# Changes to a minibinder against an anti-sigma-factor antagonist

The target was an anti-sigma-factor antagonist from Alphaproteobacteria.

Target sequence: MKYRFDERGDTLYVNVSDVLTFEDHEVFNPVIQEIEDGPAANVVVDLQELKTVDSAGIGLLLLANDRAKKKGKSFKISNLQGHVAVVAELFKFDQLVDVIN

Starting binder sequence: SEEEGNETLRELAEVLLGDEEDEASRWEVQSALADFADFVFWPGITEEQKERRKQALEDIYEIAKELRKGKSGSEELHEMRQAVIKLIRKVMAQ

Folding the sequences together gives this model.
Amino acid sequence: MKYRFDERGDTLYVNVSDVLTFEDHEVFNPVIQEIEDGPAANVVVDLQELKTVDSAGIGLLLLANDRAKKKGKSFKISNLQGHVAVVAELFKFDQLVDVIN
Amino acid sequence: SEEEGNETLRELAEVLLGDEEDEASRWEVQSALADFADFVFWPGITEEQKERRKQALEDIYEIAKELRKGKSGSEELHEMRQAVIKLIRKVMAQ
Repeated sequence: MKYRFDERGDTLYVNVSDVLTFEDHEVFNPVIQEIEDGPAANVVVDLQELKTVDSAGIGLLLLANDRAKKKGKSFKISNLQGHVAVVAELFKFDQLVDVIN
Repeated sequence: SEEEGNETLRELAEVLLGDEEDEASRWEVQSALADFADFVFWPGITEEQKERRKQALEDIYEIAKELRKGKSGSEELHEMRQAVIKLIRKVMAQ
């Protein structure tokens, strides 16, 4: 898993790329910490470049959502596509997290 | 193609989840299917591996349809789901 931060105004954009699986929980920790403790009031996790996700990866995204909400921040997922979108459909992800284009 | 694999995955999910209302049971099936999708669509595999994994997905879908035939009780459907999950995990372990 790879990521980039891009902060624009009060919004932190997190580009997540490659694969997001159970092996990525340590690599994902800096993302969680920036969401929790960073200055942005709004978080958008952009999945446009994400190739695959497993059940643990879905769990990491739900954790990120929970941590943002506990700090009073907005949290959104953008650009679900391909089989990543199919996996998100399986979990009814749009009922758990705000999903945008 | 990746689109054909995604359609088969959706169809398999409908066979397994189409009438299940229990959240824990749904989560177990959803998780197994997500893990299987990750296995099938893993970006770093060879073309030969890709074809074998796509064929395994299609085979498991056909098996799930056969196992579901004639079943309507909640216990029978649960046993069918567990059997399919075990097959998925066995394929992924090879």

Every structure and outcome here came from prediction, and none from measurement.

Trial 1. Binder Ser31 was changed to Phe, Asp35 to Phe and Trp42 to Ile. Ser31 had grazed target Ser55 and Phe91, Asp35 had hydrogen-bonded to target Ser55, and Trp42 had covered target Val19 and Thr21. The modelled interface deteriorated sharply. The variant could not be placed reliably, perhaps because two aromatic rings crowded a site that had depended on hydrogen bonds.

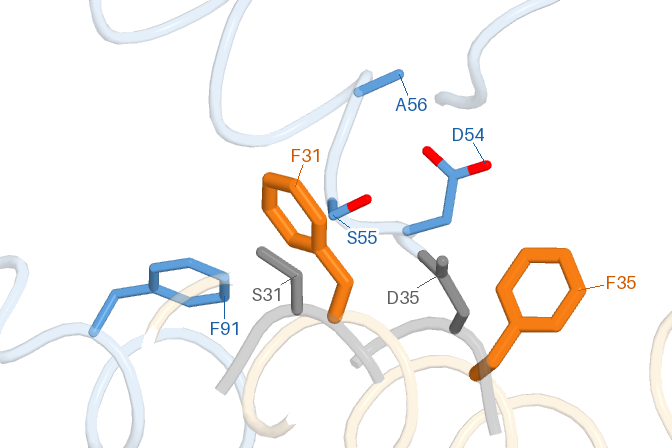
Ser31 to Phe and Asp35 to Phe, overlaid on the parent's pose near target Asp54, Ser55 and Phe91, with old side chains gray, new ones orange and target residues blue. In every panel, a dashed line is a polar contact in that particular model; the discussion ignores those that don't recur across predictions.

Trial 2. Binder Asn6, which lay against target His83 and Val86, was changed to Ile, and Glu23, which had no lasting target contact, to Pro. Predicted binding was stronger, and this variant became the parent. Ile6 met target Gly82 and His83, while binder Ala13 reached target Leu90 and binder Trp42 reached target Thr52. Better packing may have outweighed the loss of binder Glu2's hydrogen bond to His83, although neither change was tested alone.

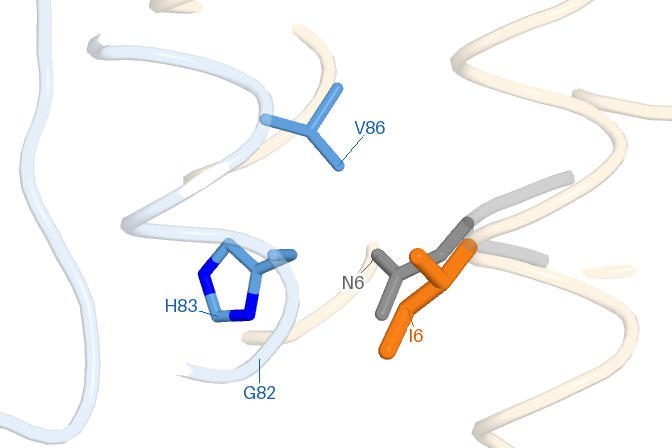
Asn6 to Ile, beside target Gly82, His83 and Val86.

Trial 3. The binder changes were Leu33 to Met and Lys54 to Leu. Leu33 had rested on target Leu90, whereas Lys54 had been outside the interface. The pair was computed to be favorable and was carried forward. Met33 only brushed Leu90 and Leu54 found no partner on the target, so the contacts did not explain the gain.

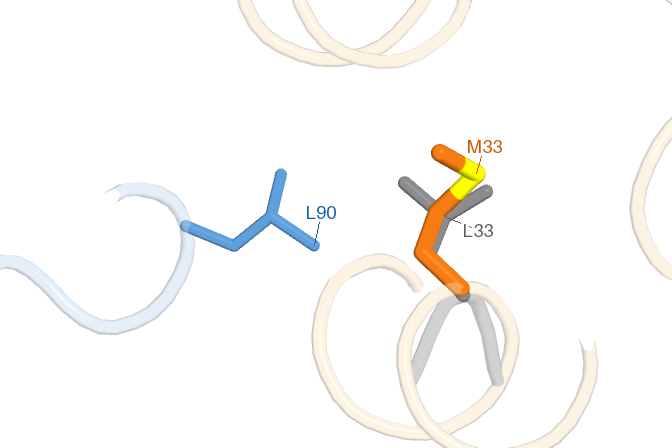
Leu33 to Met, beside target Leu90.

Trial 4. Binder Asp38 was changed to Arg, and the noncontacting Leu87 to Ala. Asp38 had hydrogen-bonded to target Thr52 and touched target Val53 and the similarly charged Asp54. Predicted binding was weaker, so the parent was kept. Arg38 formed a salt bridge with Asp54, but binder Asp35 lost its hydrogen bonds to target Ser55, and binder Ala13 left target Leu90. Those losses may have cost more than the charge pair returned.

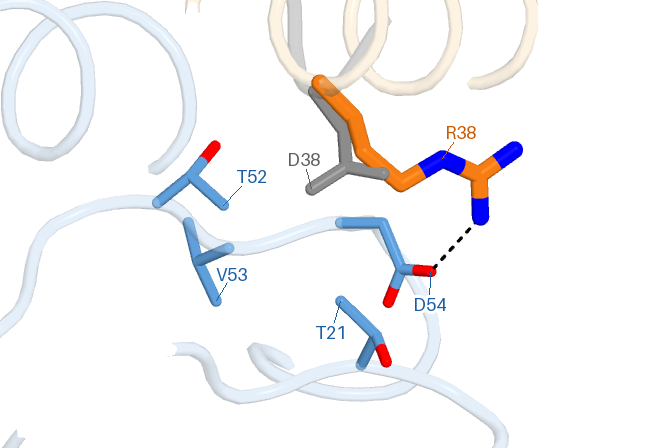
Asp38 to Arg, with target Thr21, Thr52, Val53 and Asp54.

Trial 5. This trial changed binder Gln30 to Ile and Phe41 to Gln. Gln30 had lain against target Leu90 and Phe91, hydrogen-bonding to the Leu90 backbone, and Phe41 had leaned on target His83. The result was computed to be strongly unfavorable, with no dependable binding geometry. Ile cannot form a side-chain hydrogen bond and Gln lacks an aromatic face, so either could have been responsible.

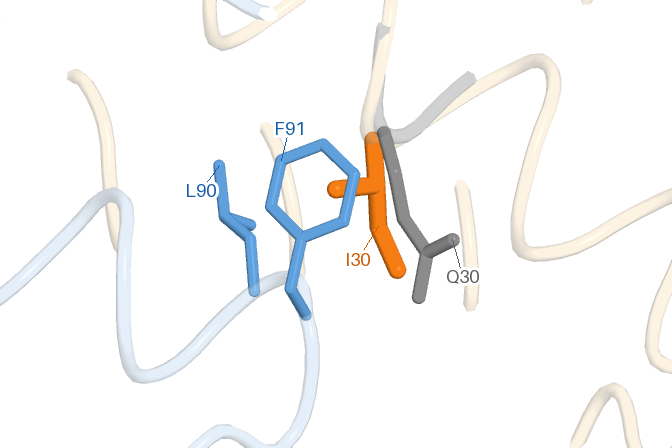
Gln30 to Ile, overlaid on the parent's pose near target Leu90 and Phe91.

Trial 6. Binder Ala13 was changed to Met and Met33 to Lys. Both had touched target Leu90, Met33 only lightly. Predicted binding was far weaker, and the binder's position became uncertain. Added bulk or a new charge beside the hydrophobic Leu90 may have been hard to accommodate.

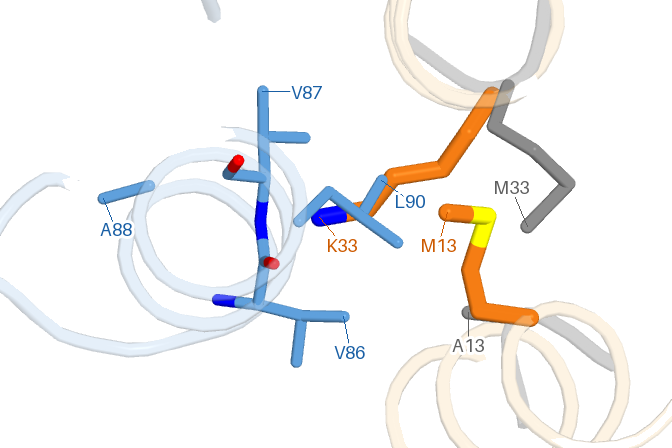
Ala13 to Met and Met33 to Lys, overlaid on the parent's pose near target Val86, Val87 and Leu90.

Trial 7. The only change was binder Asp38 to Ser, at the position touching target Thr52, Val53 and Asp54. The modelled interface improved, and Ser38 passed into the parent. It kept contact with Asp54 without the hydrogen bond to Thr52, and binder Met33 settled against target Leu90. Relief of repulsion between the two aspartates was the likely benefit, achieved with a side chain small enough to leave neighboring hydrogen bonds intact.

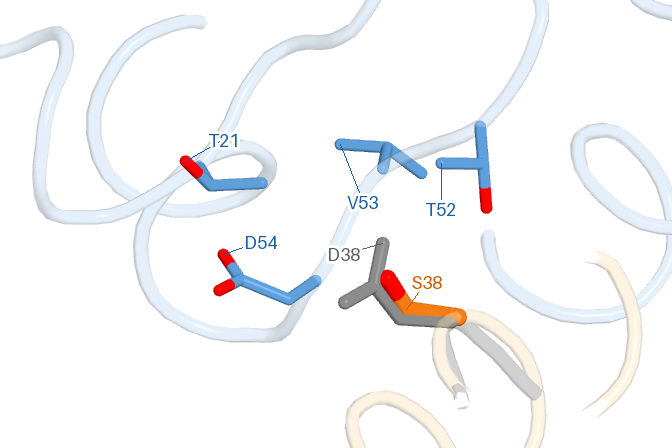
Asp38 to Ser, with target Thr21, Thr52, Val53 and Asp54.

Trial 8. Binder Arg10 was changed to His, Arg26 to Trp and Ser38 to Val. On the target, Arg10 had touched Val86 and formed a salt bridge with Glu89, Arg26 had sat near Lys92, and Ser38 had met Asp54. The combination was expected to reduce affinity greatly. No reliable complex emerged, leaving loss of the salt bridge as one possible cause among several.

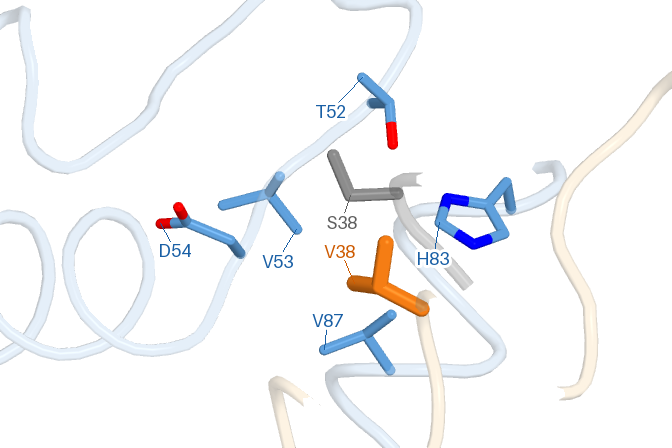
Ser38 to Val, with target Thr52, Val53, Asp54, His83 and Val87.

Trial 9. The binder changes were Arg10 to Tyr, Gln30 to Ile and Ala34 to Lys. Arg10 had paired with target Glu89, Gln30 had bonded to the target Leu90 backbone, and Ala34 had nestled against target Asp54, Ser55 and Phe91. The modelled interface deteriorated severely, and no placement was convincing. Removing polar links while putting a long side chain in a close-fitting site plausibly explained this.

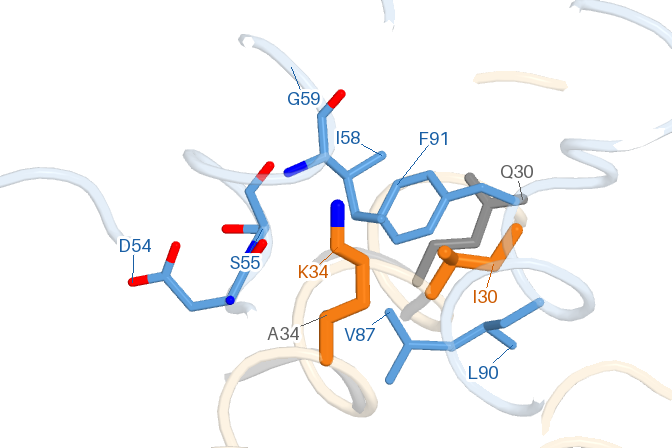
Ala34 to Lys and Gln30 to Ile, overlaid on the parent's pose near target Asp54, Ser55, Leu90 and Phe91.

Trial 10. Binder Arg26, near the positive target Lys92, was changed to Leu, as was binder Phe41, which touched target His83. Predicted binding was much weaker. Leu26 made no lasting contact, Leu41 still met His83, and binder Leu9 lost target Val86. Any relief of charge repulsion was apparently outweighed by losing the aromatic ring, the long arginine side chain or both.

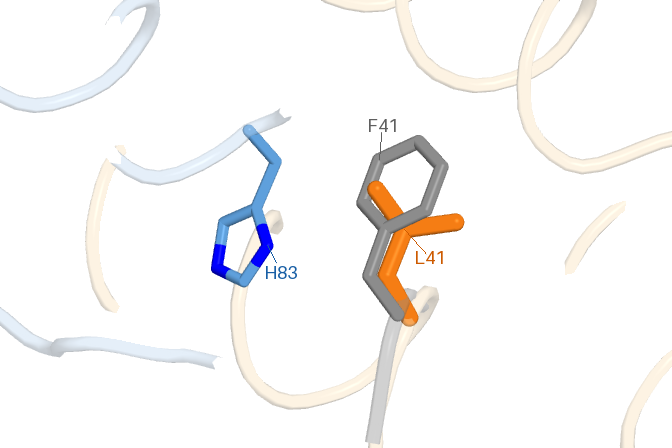
Phe41 to Leu, beside target His83.

Trial 11. This trial changed binder Ala34 to Ser and Trp42 to Phe. Ala34 had touched target Asp54, Ser55 and Phe91, and Trp42 had spanned target Val19, Thr21 and Thr52. The pair was computed to be highly unfavorable. Ser34 kept its neighbors and added a hydrogen bond to the Ser55 backbone, but Phe42 reached only Val19. The smaller ring may have covered too little surface, though burying a hydroxyl at position 34 could also have been costly.

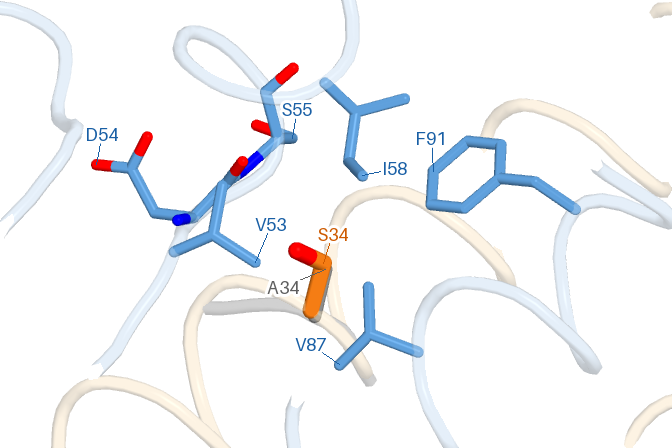
Ala34 to Ser, with target residues including Asp54, Ser55 and Phe91.

Trial 12. Binder Ala34 was changed to Leu and Ser38 to Gln. Both had bordered target Asp54, with Ala34 also against target Ser55 and Phe91. Predicted binding became far weaker, and the complex was too uncertain for contacts to be assigned. Larger side chains on successive turns probably kept the binder's second helix from approaching closely.

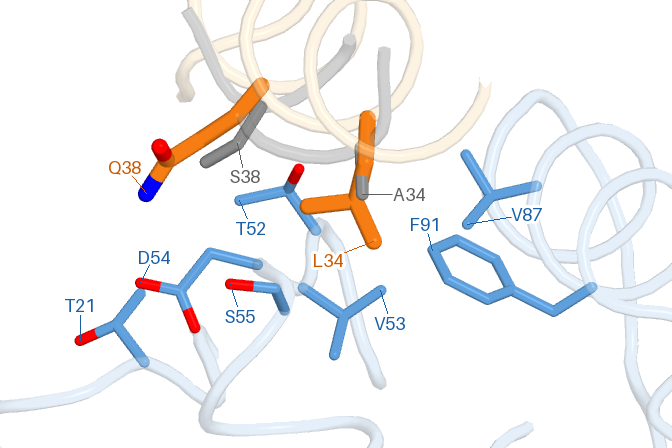
Ala34 to Leu and Ser38 to Gln, near target Thr52, Asp54, Ser55 and Phe91.

Trial 13. The binder changes were Arg26 to Lys and Asp35 to His. Arg26 had been near target Lys92, and Asp35 had hydrogen-bonded to the side chain and backbone of target Ser55, close to target Asp54. The modelled interface deteriorated greatly. Lys26 grazed Lys92, His35 touched Asp54 without bonding to Ser55, and binder Ser38 lost Asp54. The hydrogen bonds seemed to matter more than the repulsion that came with Asp35, although Lys26 may have contributed.

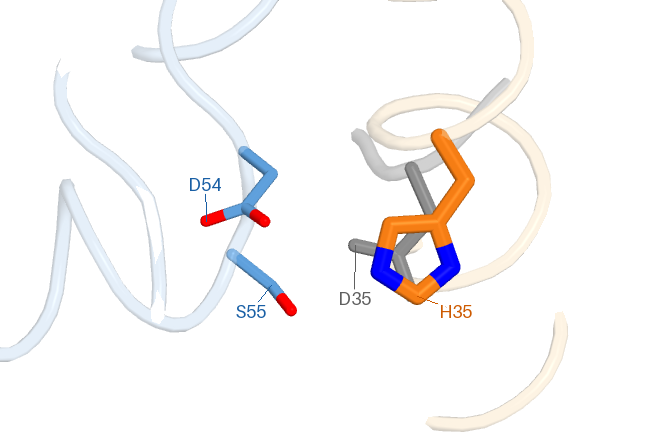
Asp35 to His, beside target Asp54 and Ser55.

Trial 14. Binder Arg10, the partner of target Val86 and Glu89, was changed to Lys, and binder Ala34, against target Asp54, Ser55 and Phe91, to Gln. These changes were expected to reduce affinity sharply. Lys10 touched target Val86 and Leu90 but made no salt bridge, while Gln34 traded Phe91 for target Ile58 and Val87. Binder Gln30 lost its hydrogen bond to Leu90 and other contacts shifted, suggesting that the helices had been pushed into a poorer fit.

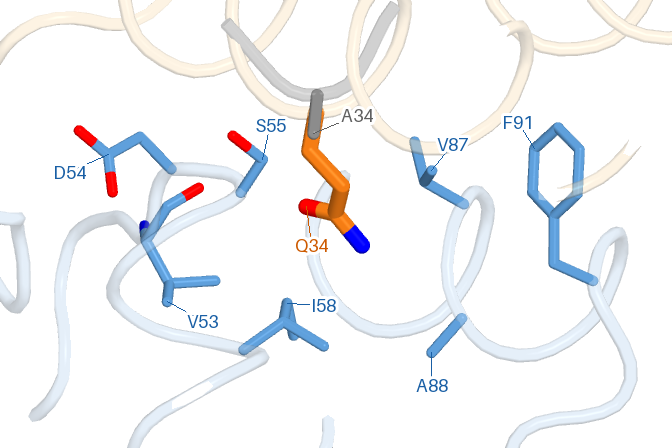
Ala34 to Gln, among target Asp54, Ser55, Ile58, Val87 and Phe91.

Trial 15. Binder Ser31 was changed to Asn, Glu58 to Arg and Asp59 to Glu. Only Ser31 had reached the target, brushing Ser55 and Phe91. The set was computed to be favorable and gave the next parent. Asn31 sat more fully against Ser55, although binder Trp27 lost Phe91. The fuller contact may have helped, but indirect effects from Arg58 and Glu59, both outside the interface, were also possible.

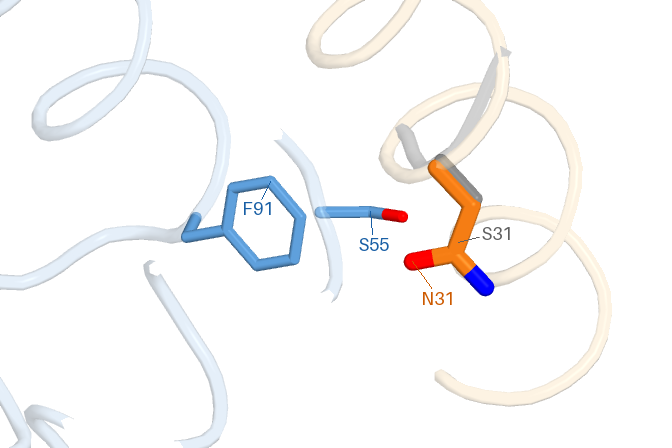
Ser31 to Asn, beside target Ser55 and Phe91.

Trial 16. This trial changed binder Ile6 to Val, Asp35 to Lys and Ala37 to Leu. On the target, Ile6 had touched Gly82 and His83, Asp35 had bonded to Ser55, and Ala37 had skimmed Thr52, His83 and Val87. Predicted binding was much weaker, with no trustworthy arrangement of the chains. Loss of the aspartate's hydrogen bonds and crowding at position 37 were both plausible causes.

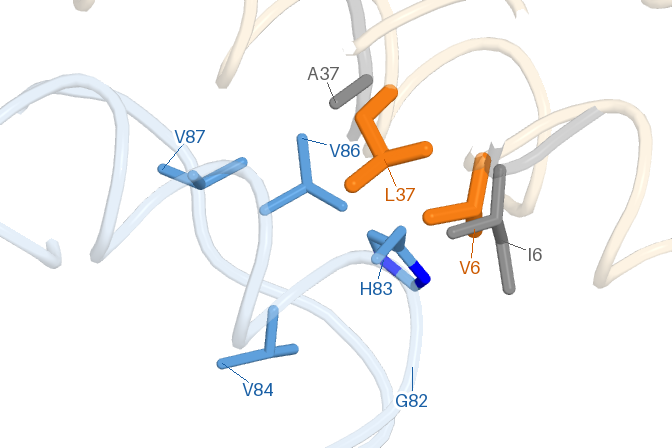
Ile6 to Val and Ala37 to Leu, overlaid on the parent's pose near target Gly82, His83, Val86 and Val87.

Trial 17. The binder changes were Leu9 to Ile, Arg10 to Tyr and Gln30 to Trp. Leu9 and Arg10 had shared target Val86, Arg10 had paired with target Glu89, and Gln30 had engaged target Leu90 and Phe91. The modelled interface deteriorated so severely that the binder could not be positioned with confidence. The aromatic replacements probably could not make up for the salt bridge and backbone hydrogen bond.

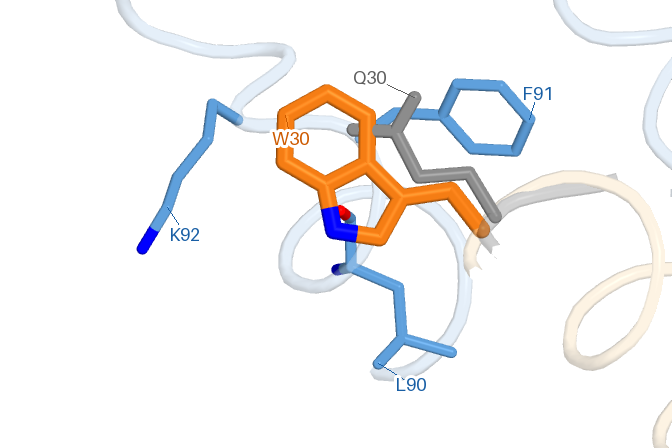
Gln30 to Trp, with target Leu90, Phe91 and Lys92.

Trial 18. Binder Arg26 was changed to Lys and Asn31 to Asp. In this parent, Arg26 had hydrogen-bonded to the target Leu90 backbone, and Asn31 had rested on target Ser55. The pair was computed to be strongly unfavorable. Lys26 had no stable contact, and Asp31 hydrogen-bonded to Ser55 while binder Asp35 lost its bond to that residue's backbone. The neighboring carboxylates may have competed for Ser55, compounding the loss at position 26.

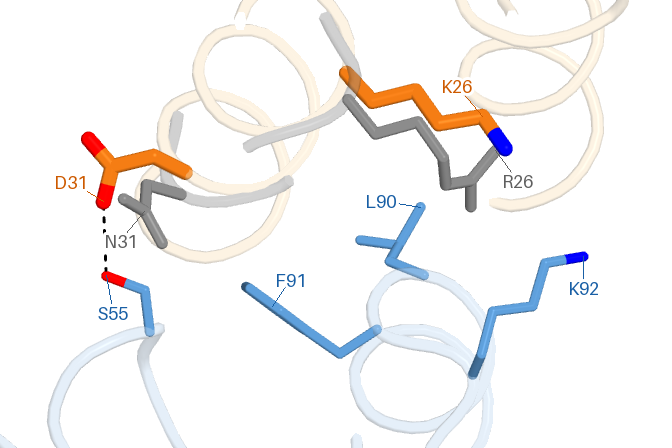
Asn31 to Asp and Arg26 to Lys, with target Ser55, Leu90, Phe91 and Lys92.

Trial 19. Binder Arg10, which met target Val86 and Glu89, was changed to Glu, and binder Asn31, against target Ser55, to Ser. Predicted binding was weaker, and the parent was retained. Glu10 kept Val86 but formed no salt bridge, Ser31 only grazed target Ser55 and Phe91, and binder Trp27 regained Phe91. Charge reversal near Glu89 and looser contact at Ser55 could each have contributed.

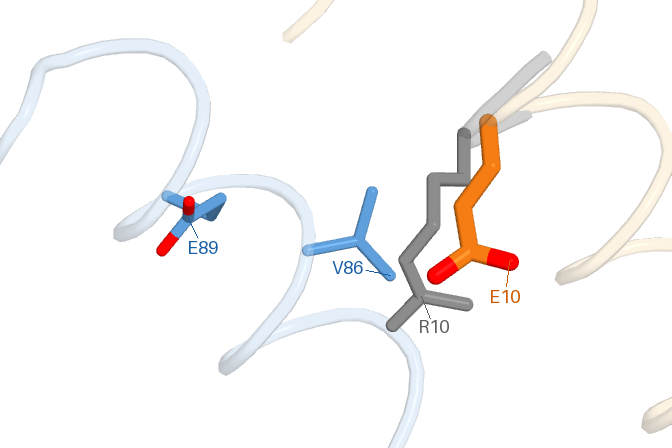
Arg10 to Glu, beside target Val86 and Glu89.

The best design was the one from trial 15, with a confidently modelled interface and far stronger predicted binding than the start. It carried Asn6 to Ile, Glu23 to Pro, Ser31 to Asn, Leu33 to Met, Asp38 to Ser, Lys54 to Leu, Glu58 to Arg and Asp59 to Glu.

Final binder sequence: SEEEGIETLRELAEVLLGDEEDPASRWEVQNAMADFASFVFWPGITEEQKERRLQALREIYEIAKELRKGKSGSEELHEMRQAVIKLIRKVMAQ

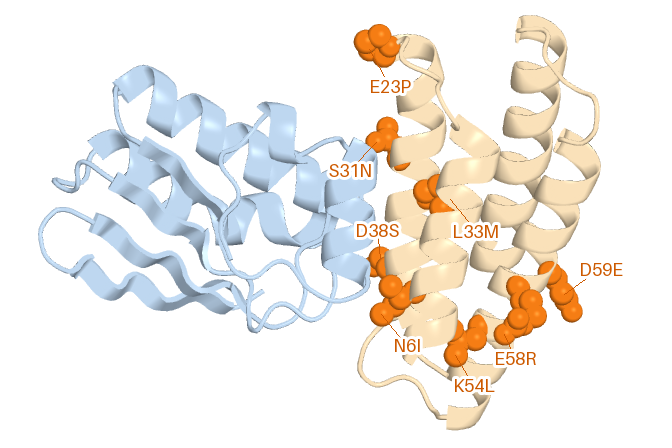
The final complex, with the target pale blue, the binder pale orange and side chains that differ from the start as orange spheres.

The predictions favored a binder whose second helix lay close to target Asp54 and Ser55, with a neutral Asn31, a tiny Ala34, a hydrogen-bonding Asp35 and a small, uncharged Ser38. Along the target stretch from Gly82 to Phe91, they favored hydrophobic packing by binder Ile6, Leu9, Met33 and Phe41. This was flanked by a salt bridge from binder Arg10 to target Glu89 and by hydrogen bonds from binder Arg26 and Gln30 to the target Leu90 backbone. In the binder's loop, the broad ring of Trp42 covered target Val19, Thr21 and Thr52, with binder Pro43 alongside.

The predictions disfavored variants that enlarged binder Ala34, put bulk at position 38, shrank the aromatics at 41 and 42, or replaced Arg10, Arg26, Gln30 or Asp35. Only Asp38 to Ser was tested alone, so the other preferences were inferred from combined changes.